Minibinder design against the biotin carboxyl carrier protein of acetyl-CoA carboxylase

Target, the bacterial biotin carboxyl carrier protein: MGTFYRASAPGEKPLVEVGQKVKPADVVCVIESMKIFTELRSDQGGTVIKILADDEEAVMKNQELIEIDID

Starting binder, 93 residues: SIDDFFDDPKELLKKFLEYFLDNVKKKGKSKKEVKKDIIKIFQKNMIASATKKGGNIVLDASKVLPKLDALAKFLKAVDEYPEDELEKILEAA

Backbone model:
Amino acid sequence: MGTFYRASAPGEKPLVEVGQKVKPADVVCVIESMKIFTELRSDQGGTVIKILADDEEAVMKNQELIEIDID
Amino acid sequence: SIDDFFDDPKELLKKFLEYFLDNVKKKGKSKKEVKKDIIKIFQKNMIASATKKGGNIVLDASKVLPKLDALAKFLKAVDEYPEDELEKILEAA
């Protein structure tokens, strides 16, 4: 369905890591479908506690990607 | 504006086609420029779907992937079909 990327470009550092604080509208990953890349943002801020898909992994639309502690 | 119709993925292909045909046919803009404008607007505000899980949220692509698929279908259609055929596709949608 799509492809999950941890970084905005090959060889770049991951956009987020476990333990990282993110603000609303921060880019947390990239999703690709049919050669179109889009930056995925979180509406809420918090601390990244899990990254549930691997870099370059094929992902389904309902597949869990990133878990954030919003407290 | 085009920003207003990103809420419904099934409507998104229709609105991309309406925007494309309006700007190319009625306003005389180049096809290449209008395609770039649509891609730029699409990419500007992609927010992950979030599901509550206690004090946490879990992000997924359920709201974004169908929209990305609609964009991809739009781009393929405008590359494959002349404007009069695109109008028929729009009317059938």

The site consisted mostly of target strands. The binder's second strand, around Ile57 and Leu59, paired with target Leu65 to Ile68. Binder loop residues Met46 and Ala48 made backbone hydrogen bonds with target Arg41, and the binder's third helix lay across target Ile31 to Thr38. All structures and outcomes here are model predictions, and experiments might show otherwise.

Each trial was built on and compared with the best design so far, and only an improvement was carried forward. Mutations always refer to the binder.

Trial 1 made p.Val58Leu/p.Asp60Arg/p.Leu65Met/p.Leu75Lys. Binder Val58 had rested on target Glu64 and Glu67, and binder Leu65 on target Met1, Gly2, Ile31 and Lys61, while the other two only grazed the target. The set was predicted to be strongly deleterious. No reliable binding arrangement emerged, so the loss could not be traced to any contact.

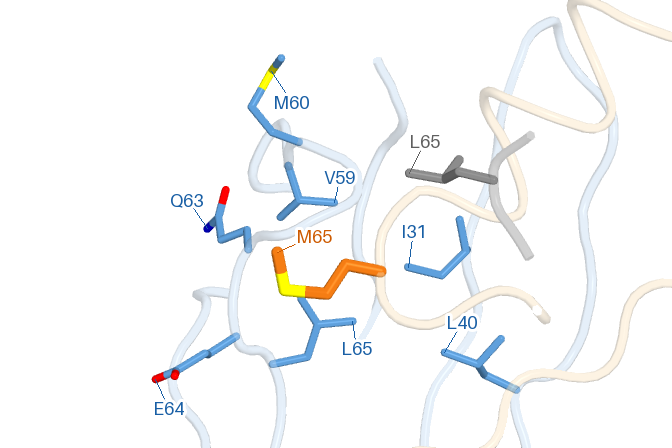
The p.Leu65Met variant laid onto the earlier pose near target Ile31, Leu40 and Met60, with the old side chain gray, the new one orange and target residues blue. Each close-up shows one of several predicted models, with close polar atoms joined by dashes; the text follows the consensus of the predictions, so the two can differ.

Trial 2 made p.Ala61Pro, in a binder loop where the alanine had shared a backbone hydrogen bond with target Lys61. It was predicted to be neutral. Proline, which has no amide hydrogen, lost the bond but settled against target Lys61 and Leu65, perhaps an even exchange.

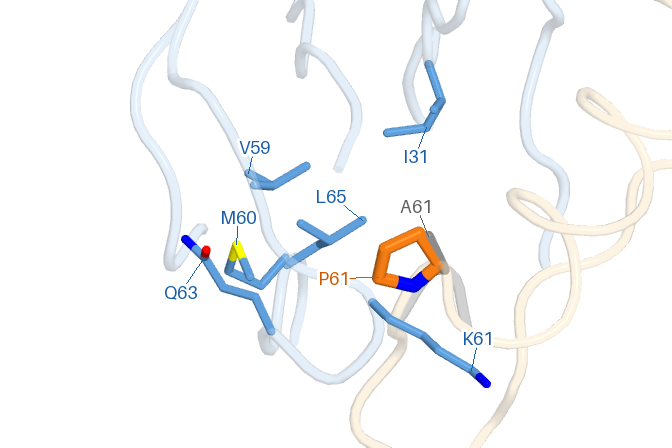
Binder p.Ala61Pro near target Ile31, Lys61 and Leu65.

In trial 3, p.Lys44Tyr/p.Lys76Phe replaced a lysine that brushed target Arg41 and another with no steady contact. Expected affinity was essentially unchanged. Neither aromatic ring found a lasting partner on the target, which probably explains the lack of effect.

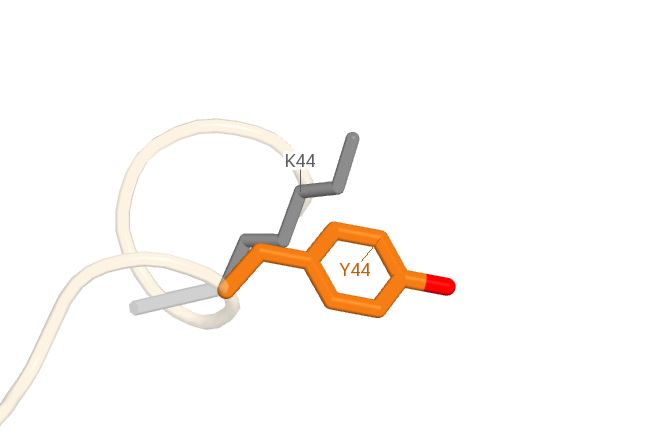
Binder p.Lys44Tyr, with no target residue close enough to draw.

Trial 4 combined p.Phe42Tyr/p.Leu75Lys, at positions lightly touching target Thr38 and Ile36, respectively. The pair was predicted to be neutral. The tyrosine still only skimmed target Thr38, and the lysine had no steady contact. This suggested that p.Leu75Lys alone had not caused the loss in trial 1.

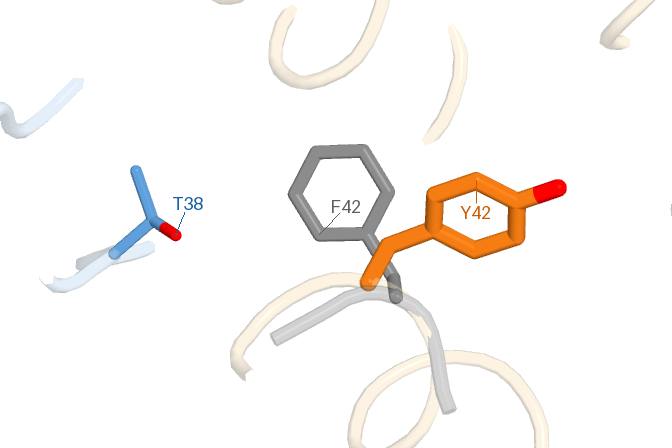
Binder p.Phe42Tyr beside target Thr38.

Trial 5 tested p.Lys52Met, in the binder's first strand, where the lysine had made no lasting contact. The variant was level by the score. Methionine reached target Ile70, a reasonable hydrophobic match, but this contact at the edge of the site apparently added little.

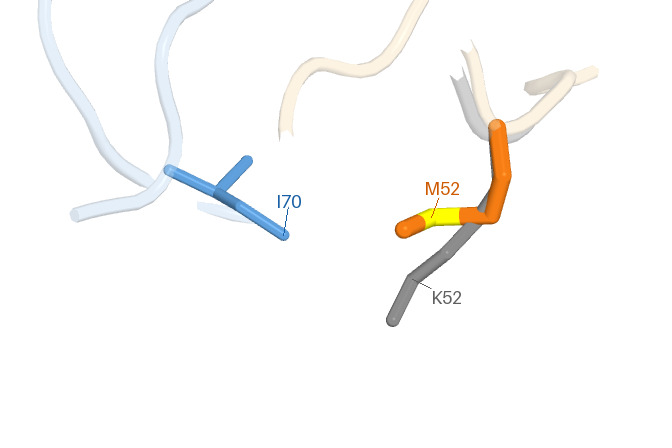
Binder p.Lys52Met beside target Ile70.

Trial 6 introduced p.Ile47Pro/p.Leu71Val/p.Ala72Leu/p.Leu75Ile. Binder Ile47 had contacted target Arg41 and Asp43, Leu71 and more faintly Leu75 had met target Ile36, and Ala72 had touched target Met34. No real change in affinity was expected. Proline kept only the contact with target Arg41, valine stayed on target Ile36, and the new leucine spanned target Met34 and Ile36. This patch seemed to accept aliphatic side chains of several sizes.

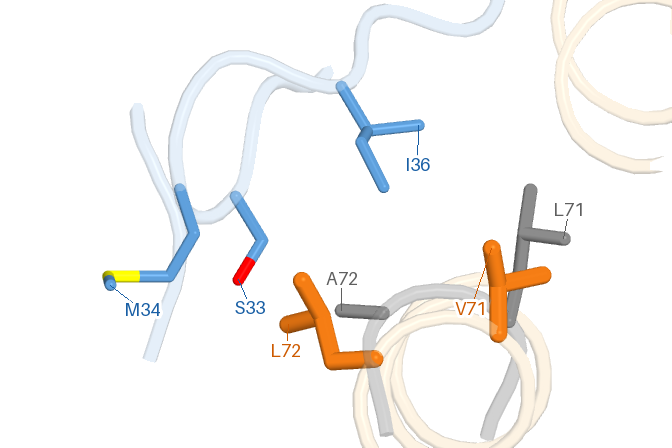
Binder p.Ala72Leu/p.Leu71Val near target Ser33, Met34 and Ile36.

Trial 7 made p.Leu68Gln in the binder's third helix, where leucine had lain against target Glu32, Ser33, Ile36 and Thr38. The mutation was expected to enhance affinity, and this variant became the best design so far. Glutamine still leaned on target Ile36, but also hydrogen-bonded to target Thr38 and to the backbone of target Ile31 and Ile36. Its amide can both donate and accept hydrogen bonds, so it probably satisfied polar groups that leucine had merely covered.

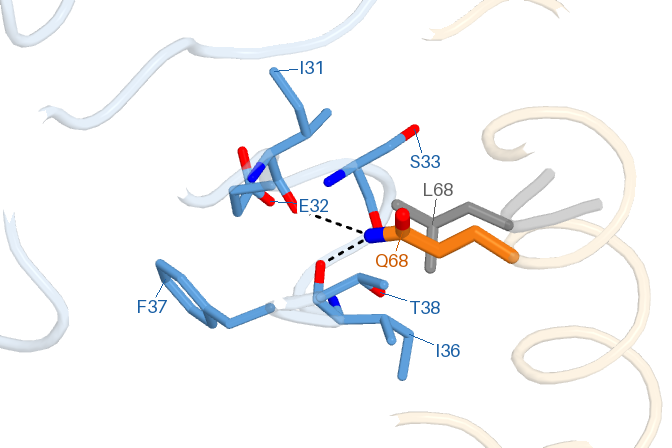
Binder p.Leu68Gln among target Ile31, Ser33, Ile36 and Thr38.

Trial 8 applied p.Val58Ile/p.Asp60Asn/p.Gln68Arg/p.Asp69Glu. Binder Gln68 had held its hydrogen bonds, Val58 had met target Glu64 and Glu67, Asp60 had touched target Asn62, and Asp69 had grazed target Met34. The result was inferior by the score. Yet arginine kept the same hydrogen-bond partners, isoleucine matched valine's contacts, and glutamate reached target Met34, with only position 60 loosening. Fitting a long, charged arginine there may have been costly, but the contacts gave no clear explanation.

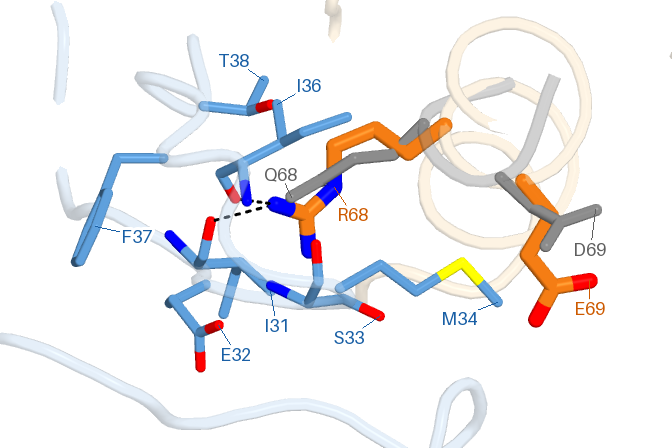
Binder p.Gln68Arg/p.Asp69Glu near target Ile31, Met34, Ile36 and Thr38.

Trial 9 made p.Phe42Ile/p.Ala61Val/p.Val64Leu/p.Ala72Leu, at residues that had contacted target Thr38, Lys61, Leu40 and Met34, respectively. Together they were predicted to be neutral. The new Val61 and Leu64 both reached target Ile31, Leu72 added target Ile36, and Ile42 made a backbone hydrogen bond to target Thr38. Hydrogen bonds from binder positions 43 and 61 disappeared, possibly offsetting the extra packing.

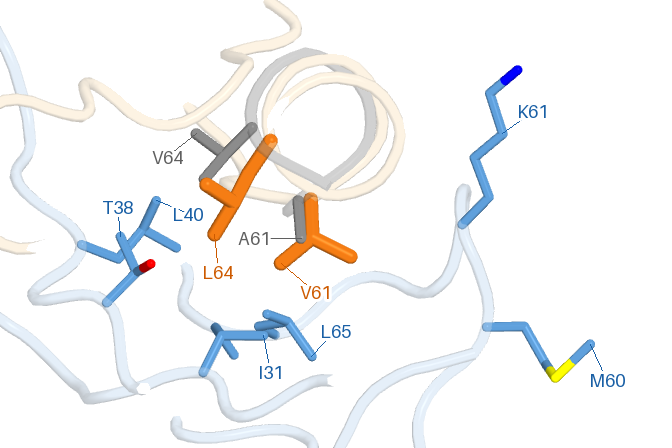
Binder p.Ala61Val/p.Val64Leu near target Ile31, Thr38, Leu40 and Lys61.

Trial 10 tested p.Gln43Ser/p.Ile47Gly/p.Gln68Glu/p.Leu71Ile. Binder Gln43 had bonded to the backbone of target Phe37, Ile47 had touched target Asp43, and Gln68 and Leu71 had flanked target Ile36. The set was expected to reduce affinity sharply. Serine and glycine hardly reached the target, and binder Met46 lost its backbone bond with target Arg41, though Ile71 stayed on target Ile36. Glutamate bonded to target Ser33 and Thr38 but lost the bonds to the backbone of target Ile31 and Ile36, plausibly because a carboxylate cannot donate to carbonyls. A more flexible loop could also have contributed.

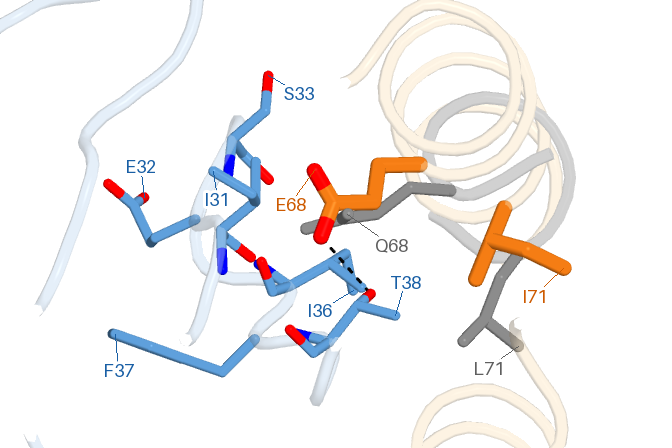
Binder p.Gln68Glu/p.Leu71Ile near target Ile31, Ser33, Ile36 and Thr38.

Trial 11 made p.Lys15Ala in the binder's first helix, where the lysine had no steady target contact. The prediction was neutral. Alanine made no contact either, consistent with a position outside the interface.

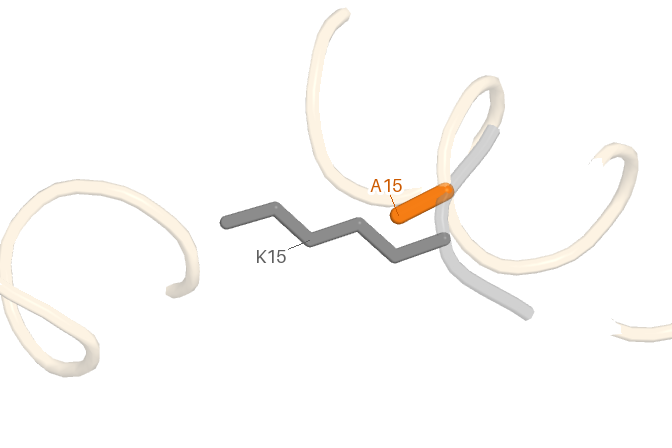
Binder p.Lys15Ala, with no target residue within drawing range.

Trial 12 brought in p.Lys53Arg/p.Gly55Met/p.Asn56Arg/p.Leu59Tyr. Binder Lys53 had skimmed target Glu64 and Glu67, Gly55 had paired with the backbone of target Ile70, Asn56 had bonded to target Glu67, and Leu59 had paired with target Leu65 and Ile66. The variant was far inferior by the score. Both arginines formed salt bridges with target Glu64, and Arg56 also with target Glu67. However, Met55 now paired with target Ile68, and Tyr59 with target Asn62 and Gln63. The strand had slipped out of register, which probably outweighed the favorable charges.

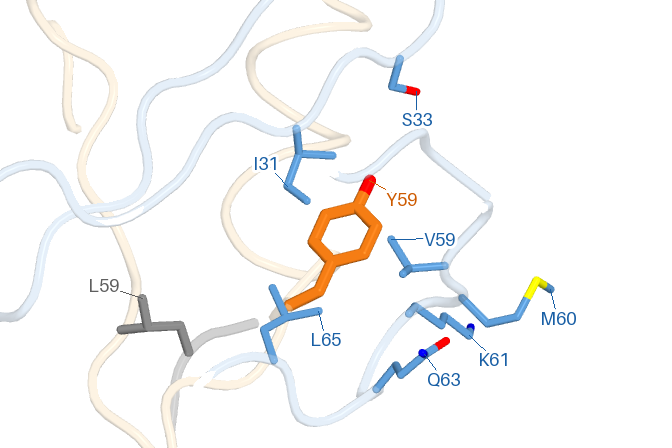
Binder p.Leu59Tyr near target Ile31, Met60, Gln63 and Leu65, with the old binder laid onto the new pose.

Trial 13 made p.Phe42Leu/p.Met46Leu/p.Ala48Gly/p.Val58Asn. Binder Phe42 and Met46 had rested on target Thr38, Ala48 on target Leu40, and Val58 on target Glu64 and Glu67. A large reduction in affinity was expected. Asparagine gained a hydrogen bond to target Glu64, but Leu42 drew back from target Thr38, Leu46 lost the backbone bond with target Arg41, and Gly48 no longer touched target Leu40. A weakened loop and the loss of strand-favoring valine were both plausible causes.

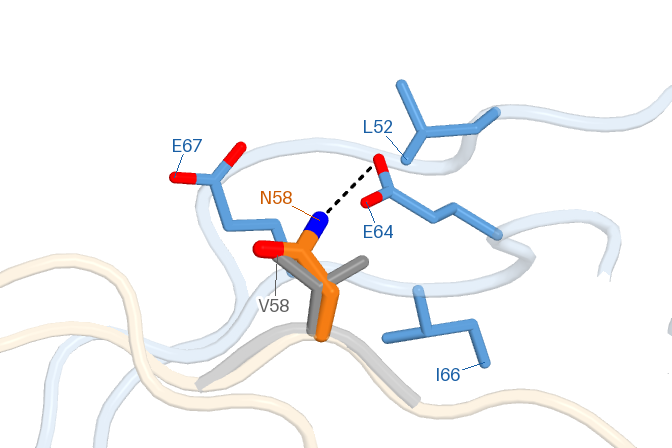
Binder p.Val58Asn near target Glu64, Ile66 and Glu67.

Trial 14 tried p.Ile47Val/p.Ala48Leu/p.Ser62Tyr/p.Leu71Glu. The old residues had contacted, in order, target Asp43, Leu40 and Arg41, the backbone of Lys61, and Ile36. The combination was predicted to be highly deleterious, and the binder could not be placed with confidence. Crowding at two formerly small residues, or a charge against hydrophobic target Ile36, might have been responsible.

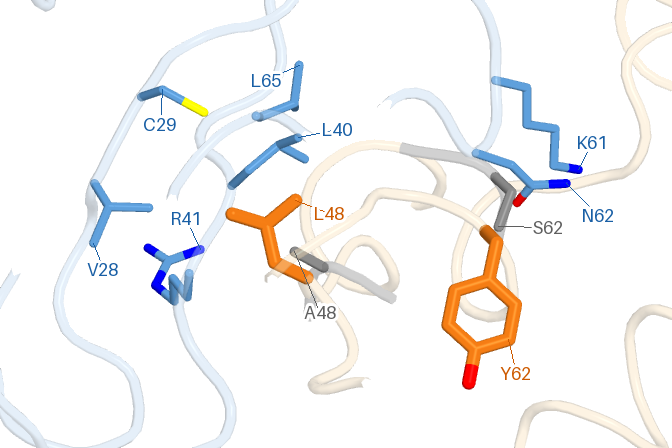
Binder p.Ala48Leu/p.Ser62Tyr near target Leu40, Arg41, Lys61 and Asn62.

Trial 15 paired p.Phe6Pro/p.Pro66Leu, in an early loop and the third helix, where neither residue had steadily touched the target. The pair was predicted to be beneficial and was carried forward. Leu66 met target Lys61, while Pro6 stayed clear. Binder Ala61 switched its backbone bond to target Gln63, and binder Met46 and Leu59 gained contacts with target Leu40 and Ser42, respectively. Removing a helical proline may have helped the binder settle, though neither mutation was tested alone.

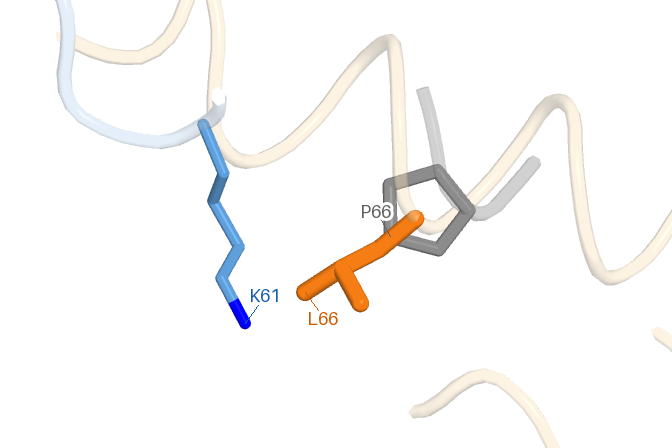
Binder p.Pro66Leu beside target Lys61.

Trial 16 made p.Glu11Lys/p.Glu18Asp/p.Asp69Glu/p.Leu90Ala. Of the old residues, only Asp69 had approached the target, brushing its Met34. This variant was superior by the score and became the best design so far. The longer Glu69 lay against target Met34, binder Phe42 gained contact with target Ile36, and the other three positions stayed off the interface. Glutamate's reach and helix preference may have helped, but it had also appeared in the inferior trial 8 variant and could not be credited alone.

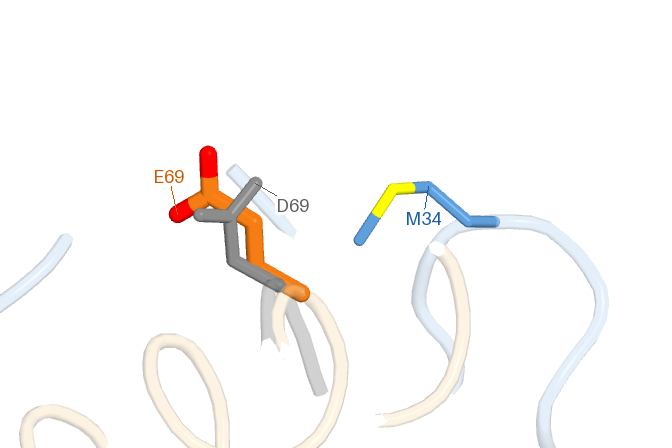
Binder p.Asp69Glu beside target Met34.

Trial 17 introduced p.Lys44Ile/p.Val58His/p.Leu59Gln/p.Asp60Tyr. Binder Lys44 had by then formed a salt bridge with target Glu39. Val58 had met target Glu64 and Glu67, Leu59 had rested on target Ser42 and Ile68, and Asp60 had made only glancing contacts. Affinity was expected to fall steeply, and no dependable complex was modelled. The salt bridge was no longer possible, and replacing two hydrophobic strand residues with polar ones may have undermined the pairing.

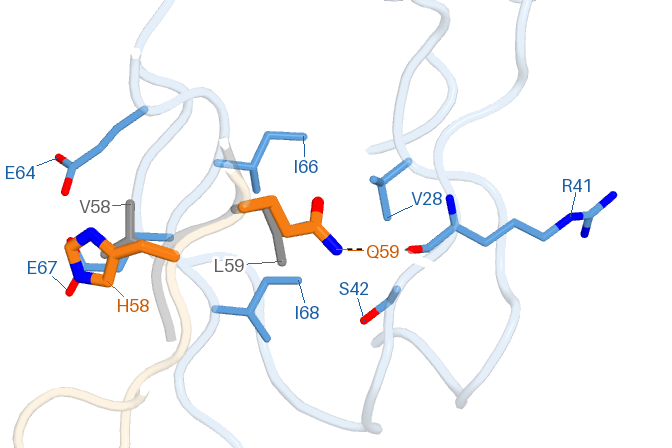
Binder p.Leu59Gln/p.Val58His near target Ser42, Glu64, Glu67 and Ile68.

Trial 18 made p.Asp37Glu/p.Met46Tyr/p.Glu91Ala/p.Ala93Gln. Only Met46 had been in steady contact, lying on target Thr38 and Leu40 and sharing a backbone bond with target Arg41. The set was predicted to be beneficial and was kept. Tyrosine preserved all these contacts, and the other three positions remained away from the target. Binder Gln43 lost its hold on target Phe37, and binder Leu66 on target Lys61. The ring may have covered its patch better, but the contacts did not explain the gain.

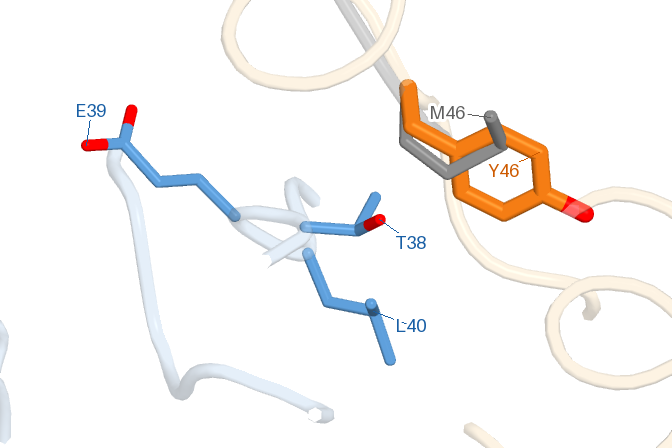
Binder p.Met46Tyr near target Thr38, Glu39 and Leu40.

The best design overall carried the mutations of trials 7, 15, 16 and 18. It was far superior to the start by the score, with a confidently predicted interface.

Final binder: SIDDFPDDPKKLLKKFLDYFLDNVKKKGKSKKEVKKEIIKIFQKNYIASATKKGGNIVLDASKVLLKQEALAKFLKAVDEYPEDELEKIAAAQ

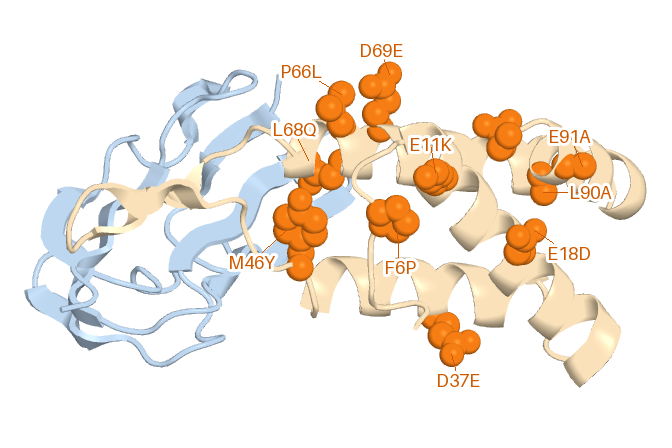
The final complex, with the target pale blue, the binder pale orange and side chains that differ from the start as orange spheres.

Taken together, the predictions favored a binder strand held in register along target Leu65 to Ile70, with Gly55, Asn56 and hydrophobic Ile57, Val58 and Leu59. They also favored a binder loop bonded to the backbone of target Arg41, with methionine or tyrosine at 46 and alanine at 48 covering target Leu40, and Lys44 nearby to meet target Glu39. In the third helix, the best-supported choice was glutamine at 68, whose neutral amide bonded to target Ile31, Ile36 and Thr38. Around it, the predictions favored aliphatic residues at binder positions 64, 65, 71 and 72, and leucine at 66 and glutamate at 69 came with improved designs.

The predictions disfavored sets that put a charge at binder position 68, glycine at 47 or 48, bulk at 48 or 62, or polar or aromatic replacements at 58 and 59, although none of these was tested alone. Extra hydrophobic contacts at the margins brought no predicted gain, and new salt bridges did not make up for a shifted strand.